Researcher: The target is a protein phosphatase 2C-like protein from Actinomycetes, possibly a single domain of it: MEIAAATLASPGSPNDDTYIAGQGFAAVLDGATAPKDRDSGCVHDVPWLVARLSGHLAALLTHEDQTPLPRLLAATIERTRADHGDTCDLSNPDSPSSTVTVLREGPNTVDYLVLGDSPLVLRGPGDTVQAIVDDRVEHLPSYTYEAVARLRNSPEGFWVASTDVGAAGHALTGSLPRGEVTRALLLTDGASRLADRYGRDWPDLLVTAEKSGPQTLLNEVRAADATAPASRGKRFDDATAVWCRLA

The starting design is a 67-residue minibinder: MRYRFRVAMEDGRITATFTDLETGASFEIEVSYDPDASPRERAEFIEMIEEATAEEFEEAVRRRAAR

Here is the predicted structure of the unmutated complex.
């Protein structure tokens, strides 16, 4: 697997995105926490969380290359829970969390896992393109702060990597024969908004990343954000794109 | 059990590279850090990244050696 990656912070903020680029695997993580005026129950910040998650996950992907991806993510969350020690209230629903999107090229299959709104785009030999999108966060009954906190890691809500080891079992997963995936693109939501907000289609994003590099996608989303109407939440978000060539 | 851990730091980003010296398997992780962090704070953050991955390498070695 050949990998090209780019990431770009929201202006004036730390970048809460992370990516992993390995031999035969790639991942993106989009970290989040409660607003600054809210108690997360955690003495750590989002960069700490995504560094712990990504460190455990990357090592497990390297050494446990036959283990199903949901089990690797469950182990990752369990180890990250232990990393908090006695200093954090892990029952607080505002504990730092992350999306996780993983692609793994094995000897016979290409395996994937998507937990949260970081899309995976796949292209096959016949130029067929599919996107794996966890859009559960787009279908909540309420978007008040309190409602979102209660719906995080719940059957009626959406699932992220945080303090609930069982969240791993709710990821969107699949396995394709190795020859059926030739190219992939992993995006955090700050990058995938090119499709969600600005009308680009998934094949076009994949071609752009392949021909011009993932950093070109990030420049394009940032330019679109700069001119967009202010009614769509944050003007800028952390944005990450990871392009993969499979054998 | 042996590995190589290397970091590159630029403009609020850390690129950490791990290499398993027995197998040659490697990966790269990119995370942000506070660009105004002191040298001590940066060193502690880098050590934290290495610690997470080193724990998994140690566990993998134990599994391979299991009776």

Where does it sit?

Modeller: Its third strand pairs with the target strand carrying Tyr19 and Ala21, and its helix lies along the target helix running from Pro47 to His63. All structures and binding outcomes here are computed, not measured.

Researcher: The first round is V31K. Binder Val31, on the pairing strand, rests against target Thr18 and Ala51. In which direction does the substitution push predicted binding?

Modeller: Steeply downward, and no reliable binding pose emerges. Lysine probably brings a long, charged side chain into a snug, largely nonpolar spot. The starting design remains the current lead.

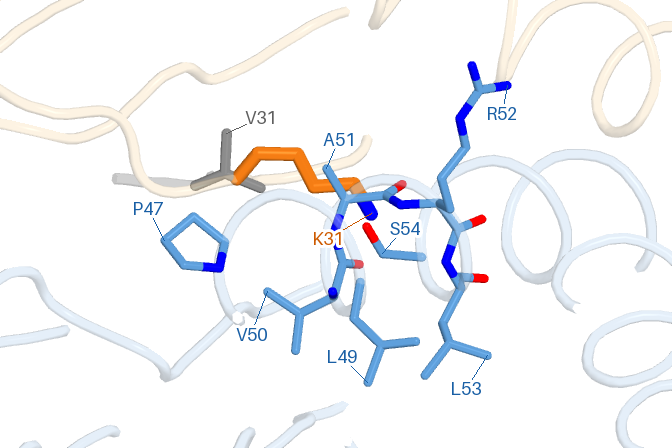
V31K laid onto the earlier pose near target Pro47, Val50 and Ala51, with the old side chain gray, the new one orange and target residues blue. In every panel, a dashed line is a polar contact in that particular model; the discussion ignores those that don't recur across predictions.

Researcher: Binder Ile29 touches target Ser54 and Ala58, and binder Ser32 hydrogen-bonds to the backbone of target Asn15. Does I29L+S32L make a better or a worse binder?

Modeller: A worse one, by prediction. The pose shifts: Leu29 keeps only target Ala58, Leu32 meets target Tyr19 and Ala21, and binder Phe27 leaves target Phe25 and Ala58 for His63. Either substitution could be unseating the strand.

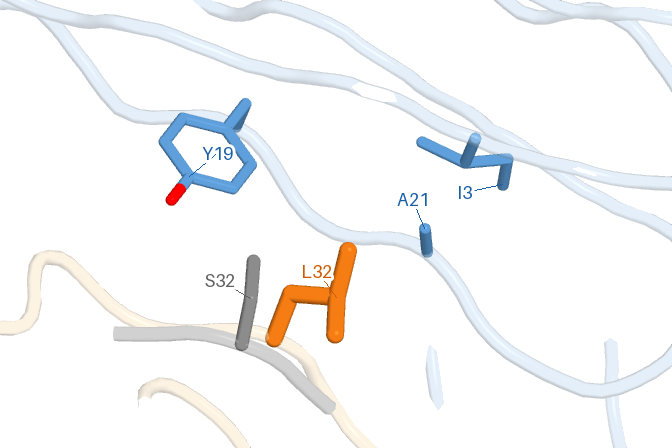
S32L near target Ile3, Tyr19 and Ala21, with the old binder laid onto the new pose.

Researcher: Binder Gly24 only grazes target Gln23. In the model, does G24S tighten or loosen the complex?

Modeller: Neither; the modelled complex is about as tight, so glycine stays. Serine also just brushes that glutamine, apparently too peripheral to matter.

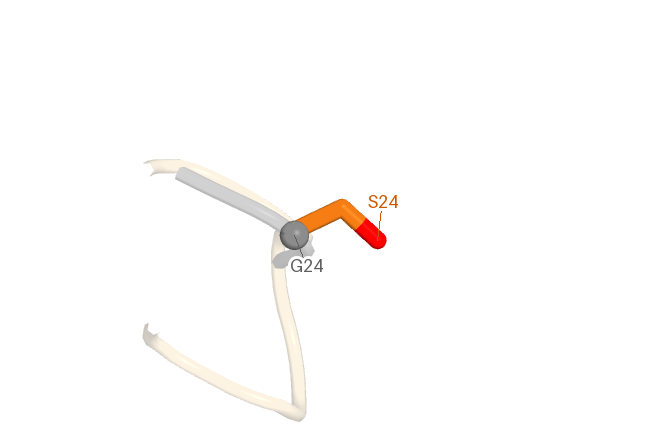
G24S, with no target residue near enough to draw.

Researcher: On the binder helix, Ile49 and Glu59 lightly touch target Ala51 and Arg79, respectively. Which way does I49T+E59D push binding?

Modeller: Downward, in the prediction. Asp59 forms a salt bridge with target Arg79, and Thr49 skims target Ala51, Ser54 and Gly55. But the pose moves, and binder Phe27 trades target Phe25, Ala58 and Ala59 for Thr62. That lost hydrophobic packing may outweigh the new bridge.

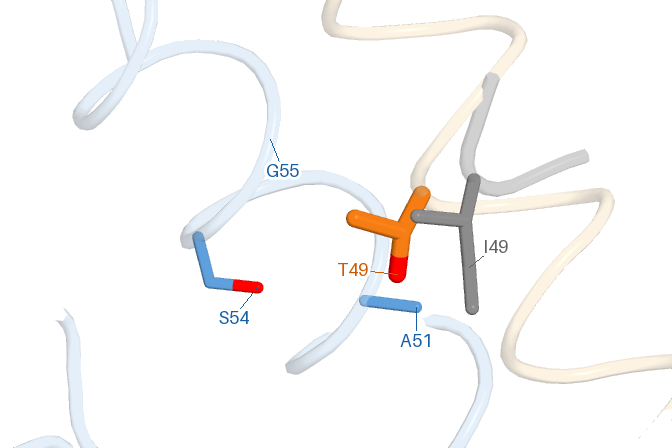
I49T beside target Ala51, Ser54 and Gly55.

Researcher: Binder Met48 lies against target Trp48, Ala51 and Arg52, and binder Phe57 against target Ala59 and His63. Is the binder better or worse with M48N+F57N?

Modeller: Much worse, as predicted binding goes, with no dependable pose to inspect. Replacing two large nonpolar side chains with small polar ones could cost interface packing or disturb the binder's fold. This round cannot separate their effects.

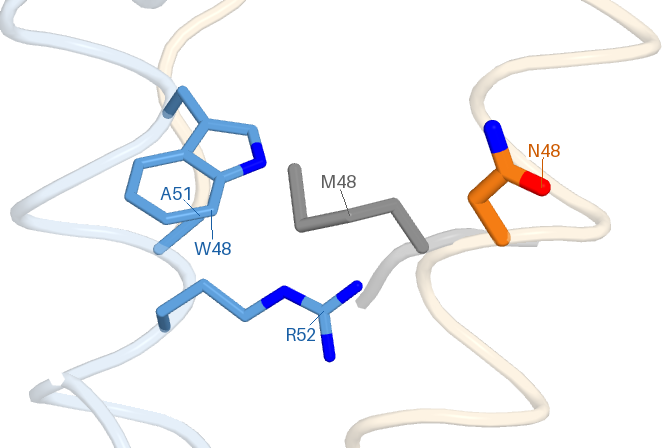
M48N laid onto the earlier pose, beside target Trp48, Ala51 and Arg52.

Researcher: Binder Glu30 hydrogen-bonds to and leans on target Tyr19, as binder Ser32 does with target Asn15. Does E30Q+S32D tighten or loosen the modelled complex?

Modeller: It loosens it. Gln30 keeps target Tyr19 and adds Thr7 and Thr18, but Asp32 loses the hydrogen bond to target Asn15, and binder Val31 and Met48 come off target Ala51. Aspartate cannot donate a hydrogen bond as serine's hydroxyl can, which may contribute.

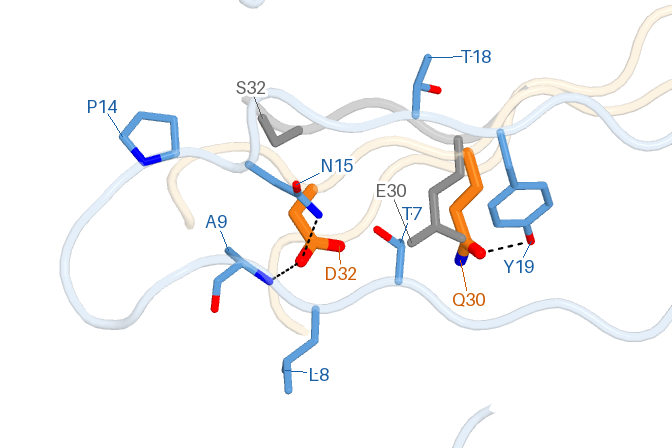
E30Q+S32D among target Thr7, Asn15, Thr18 and Tyr19.

Researcher: Binder Arg63 forms a salt bridge with target Glu64, close to target Arg79. In which direction does R63N move predicted binding?

Modeller: Nowhere much, so arginine stays. Asn63 makes no consistent target contact. Losing an attraction and a repulsion together may roughly cancel out.

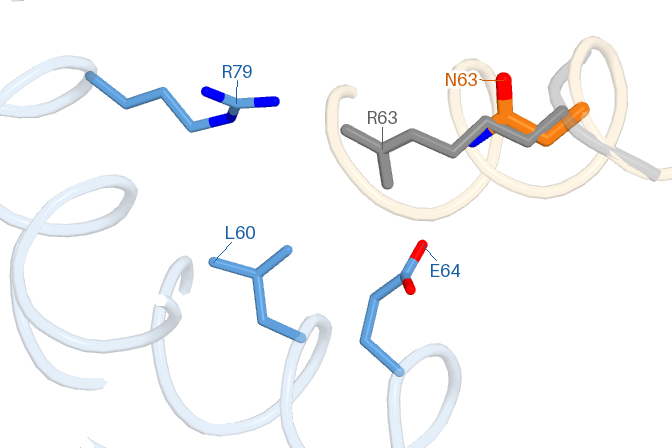
R63N with target Leu60, Glu64 and Arg79.

Researcher: Binder Glu56 contacts target His56, Ala59, Leu60 and Arg79, with a hydrogen bond to the histidine and a salt bridge to the arginine. Binder Ser32 still bonds to target Asn15. Does S32D+E56Q give a better or a worse binder?

Modeller: A far worse one in the prediction, which cannot place it with confidence. Glutamine lacks the charge for that salt bridge, a plausible cost, but S32D also featured in an earlier loss and may share the blame.

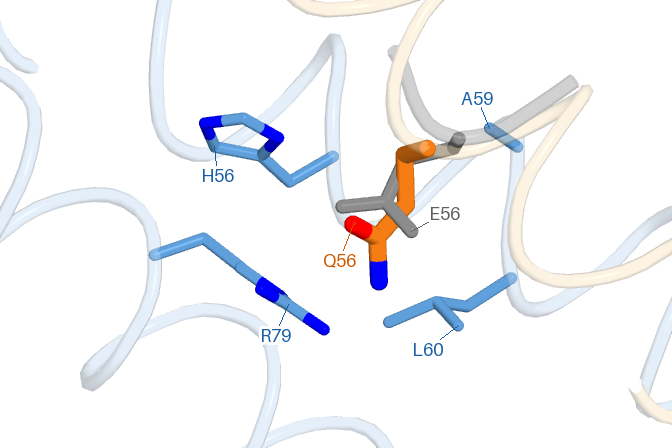
E56Q with target His56, Ala59, Leu60 and Arg79.

Researcher: Back at binder Gly24, on the fringe of target Gln23, does G24H tighten or loosen the complex?

Modeller: Neither; computed binding is comparable, and glycine stays. Histidine hardly reaches that glutamine either, suggesting that even a larger side chain finds little to grip here.

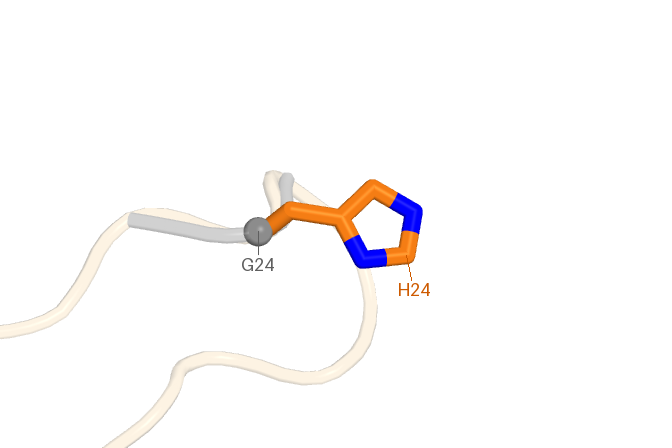
G24H, with no target residue close enough to show.

Researcher: Binder Phe27 covers target Phe25, Ala58 and Ala59, binder Phe45 touches target Pro47, and binder Glu56 holds target His56 and Arg79. Where does F27L+F45Y+E56L push predicted binding?

Modeller: Downward. Leu27 loses target Ala59, Tyr45 moves to target Trp48, and Leu56 keeps only target Ala59. The salt bridge from binder Glu51 to target Arg52 also goes, though binder Arg67 gains one with target Asp65. Lost polar pairing and thinner packing could both contribute.

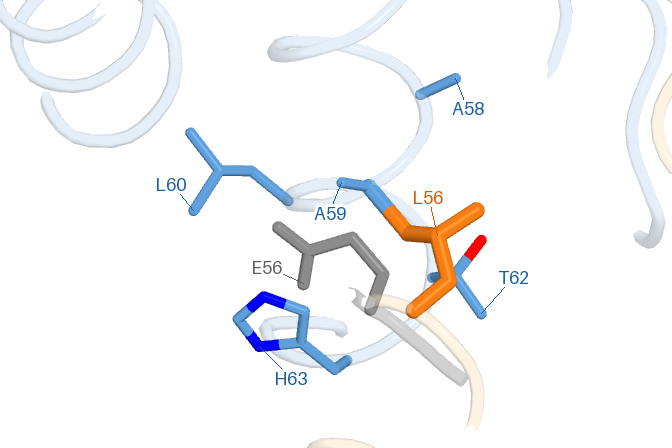
E56L near target Ala59, Leu60 and His63, with the old binder laid onto the new pose.

Researcher: F27V+E56W replaces that same hydrophobic ring and salt-bridging glutamate. Is this a better or a worse binder?

Modeller: It is predicted to be worse. Val27 keeps target Phe25 and Ala58 but misses Ala59. Trp56 lies against target Ala59, Leu60 and Arg79, without the hydrogen bond or salt bridge. Its bulk seemingly fails to cover the combined losses.

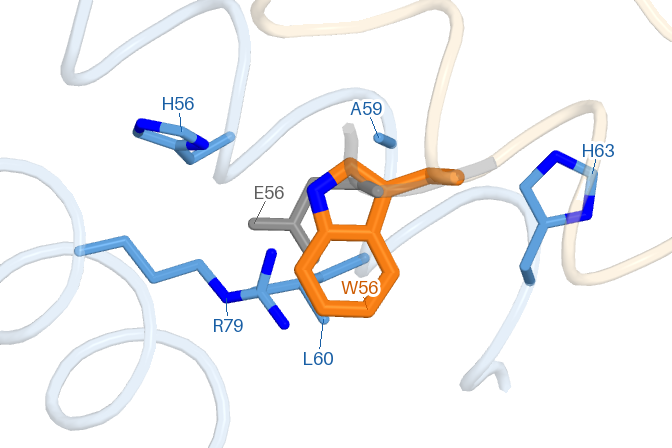
E56W among target His56, Ala59, Leu60, His63 and Arg79.

Researcher: Binder Glu28 hydrogen-bonds to target Tyr19 and pairs backbones with target Ala21. Binder Val31 touches target Thr18 and Ala51, and binder Met48 touches target Trp48, Ala51 and Arg52. Does E28V+V31I+M48N tighten or loosen the modelled complex?

Modeller: It tightens it greatly, and this becomes the current lead. Val28 keeps the backbone pairing, Ile31 additionally reaches target Val50, and Asn48 hydrogen-bonds to target Trp48 and Arg52. Binder Phe27, Phe45 and Ala52 also gain packing.

Valine suits a strand, isoleucine probably fills its nonpolar spot better, and asparagine offers polar partners, though none can be credited alone. Since M48N is accommodated here, suspicion for the earlier M48N+F57N result shifts toward F57N or that combination.

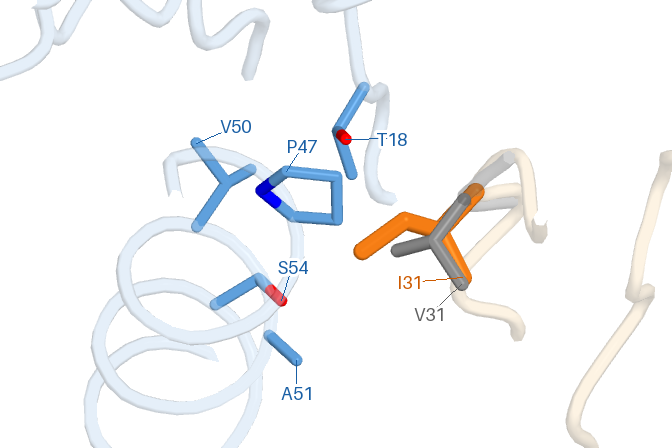
V31I beside target Thr18, Val50 and Ala51.

Researcher: In this lead, binder Phe57 touches target Ala59 and His63. Which way does F57M push predicted binding?

Modeller: It stays about level, so phenylalanine is retained. Met57 touches only target His63, suggesting that another sizeable nonpolar residue suffices and the alanine contact is dispensable.

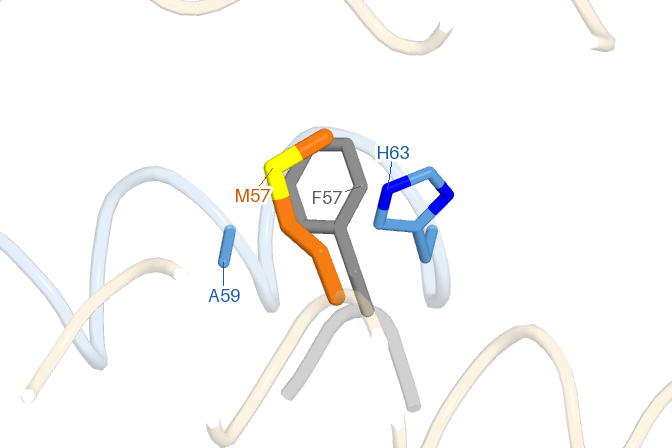
F57M next to target Ala59 and His63.

Researcher: Binder Asn48 bonds to target Trp48 and Arg52, while binder Ala60 sits against target His63. Does N48Y+A60S make the binder better or worse?

Modeller: Worse, according to the model. Tyr48 rests on target Trp48 and Ala51 without asparagine's hydrogen bonds, and Ser60 scarcely meets target His63. Binder Glu56 also stops packing against target His56. The missing bonds are a likely cost, but serine may contribute.

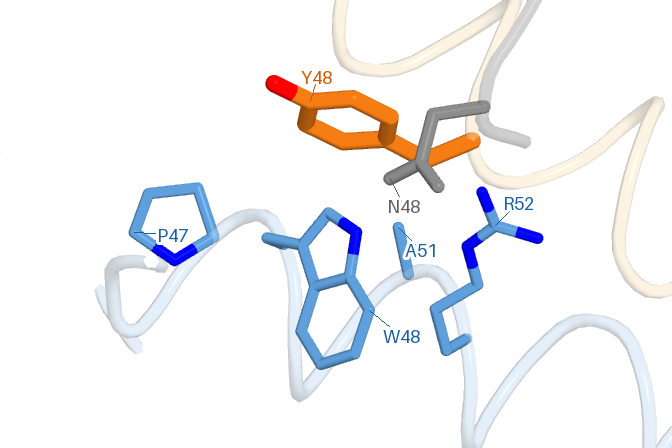
N48Y with target Pro47, Trp48, Ala51 and Arg52.

Researcher: Binder Ala25 grazes target Gln23 and Thr62, and binder Thr53 hydrogen-bonds to the backbone of target Gly55. Does A25K+T53I tighten or loosen the complex?

Modeller: It tightens the modelled complex, and both substitutions join the current lead. Ile53 settles against target Gly55 and Ala59, while binder Phe57 leaves that alanine. Lys25 has no persistent contact. Isoleucine plausibly covers the flat patch those small residues leave, though its effect is not isolated.

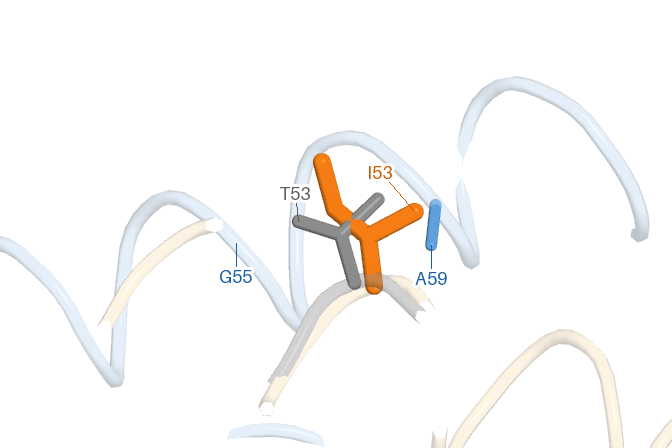
T53I against target Gly55 and Ala59.

Researcher: In this lead's pose, binder Glu30 pairs backbones with target Ala21. In which direction does E30N push predicted binding?

Modeller: Upward, giving a new current lead. The pose shifts so that Asn30 pairs backbones with and leans on target Tyr19, taking over from binder Ser32. Binder Arg13 bonds to the backbone of target Asp17, and binder Phe18 and Asp20 reach target His63. The shorter, neutral side chain may favor this strand alignment, though the contacts do not show why.

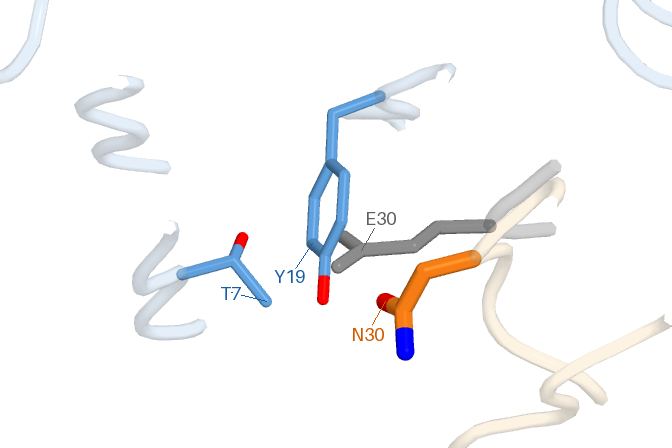
E30N near target Thr7 and Tyr19, with the old binder laid onto the new pose.

Researcher: Binder Glu55 sits near target Asp83, another negative charge. Does E55I make a better or a worse binder?

Modeller: Neither; predicted binding stays comparable, and glutamate remains. Ile55 removes the like-charge pairing and touches target His56. Perhaps water already screens that repulsion, leaving little to gain.

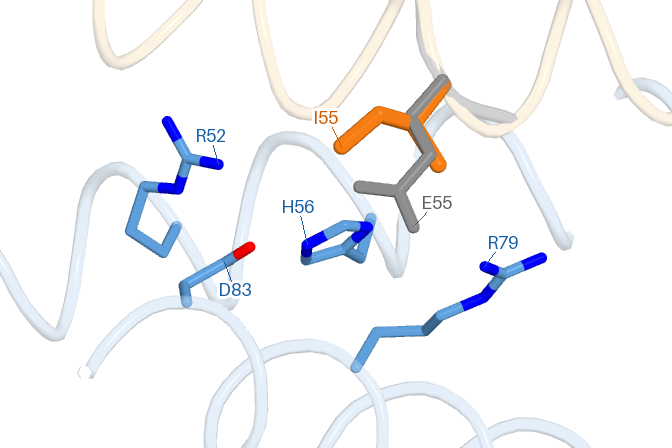
E55I among target Arg52, His56, Arg79 and Asp83.

Researcher: Which design comes out best overall?

Modeller: The one carrying A25K+E28V+E30N+V31I+M48N+T53I, predicted to bind far better than the start. Its interface is confidently modelled, and there binder Lys25 touches target Thr62 and forms a salt bridge with target Asp65.

Its sequence is: MRYRFRVAMEDGRITATFTDLETGKSFVINISYDPDASPRERAEFIENIEEAIAEEFEEAVRRRAAR

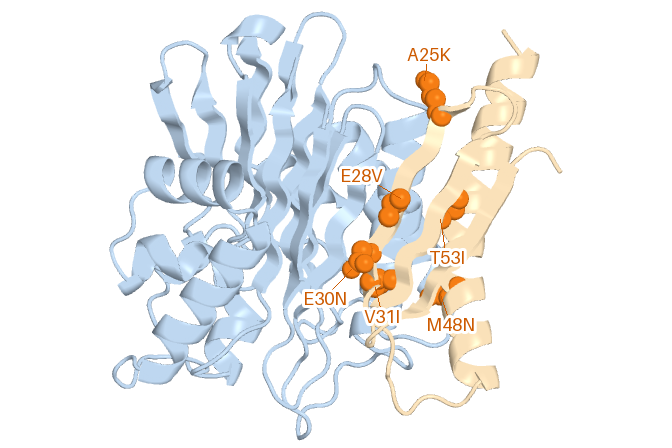
The whole final complex, with the target pale blue, the binder pale orange and side chains that differ from the start as orange spheres.

Researcher: What does this target want from a binder?

Modeller: The predictions favor a strand whose backbone pairs with target Ala21 and Tyr19, here through binder Val28 and Asn30. At binder position 30, asparagine does better than glutamate, the only gain traced to a single substitution. The intervening binder side chains, Phe27, Ile29 and Ile31, form a hydrophobic row against target Phe25, Val50, Ala51, Ala58 and Ala59.

On the binder helix, the favored designs have a small hydrogen-bonding residue at 48 for target Trp48 and Arg52, a nonpolar one at 53 over target Gly55, and glutamate at 56 for target His56 and Arg79. Binder positions 24, 55 and 63 tolerate the substitutions tried, and 57 accepts methionine.

The predictions argue most directly against lysine at binder position 31. With less certainty, because these changes come in combinations, they also discourage shrinking binder Phe27, removing the charge of binder Glu56, replacing binder Ser32 with leucine or aspartate, and giving the binder tyrosine at 48 or asparagine at 57.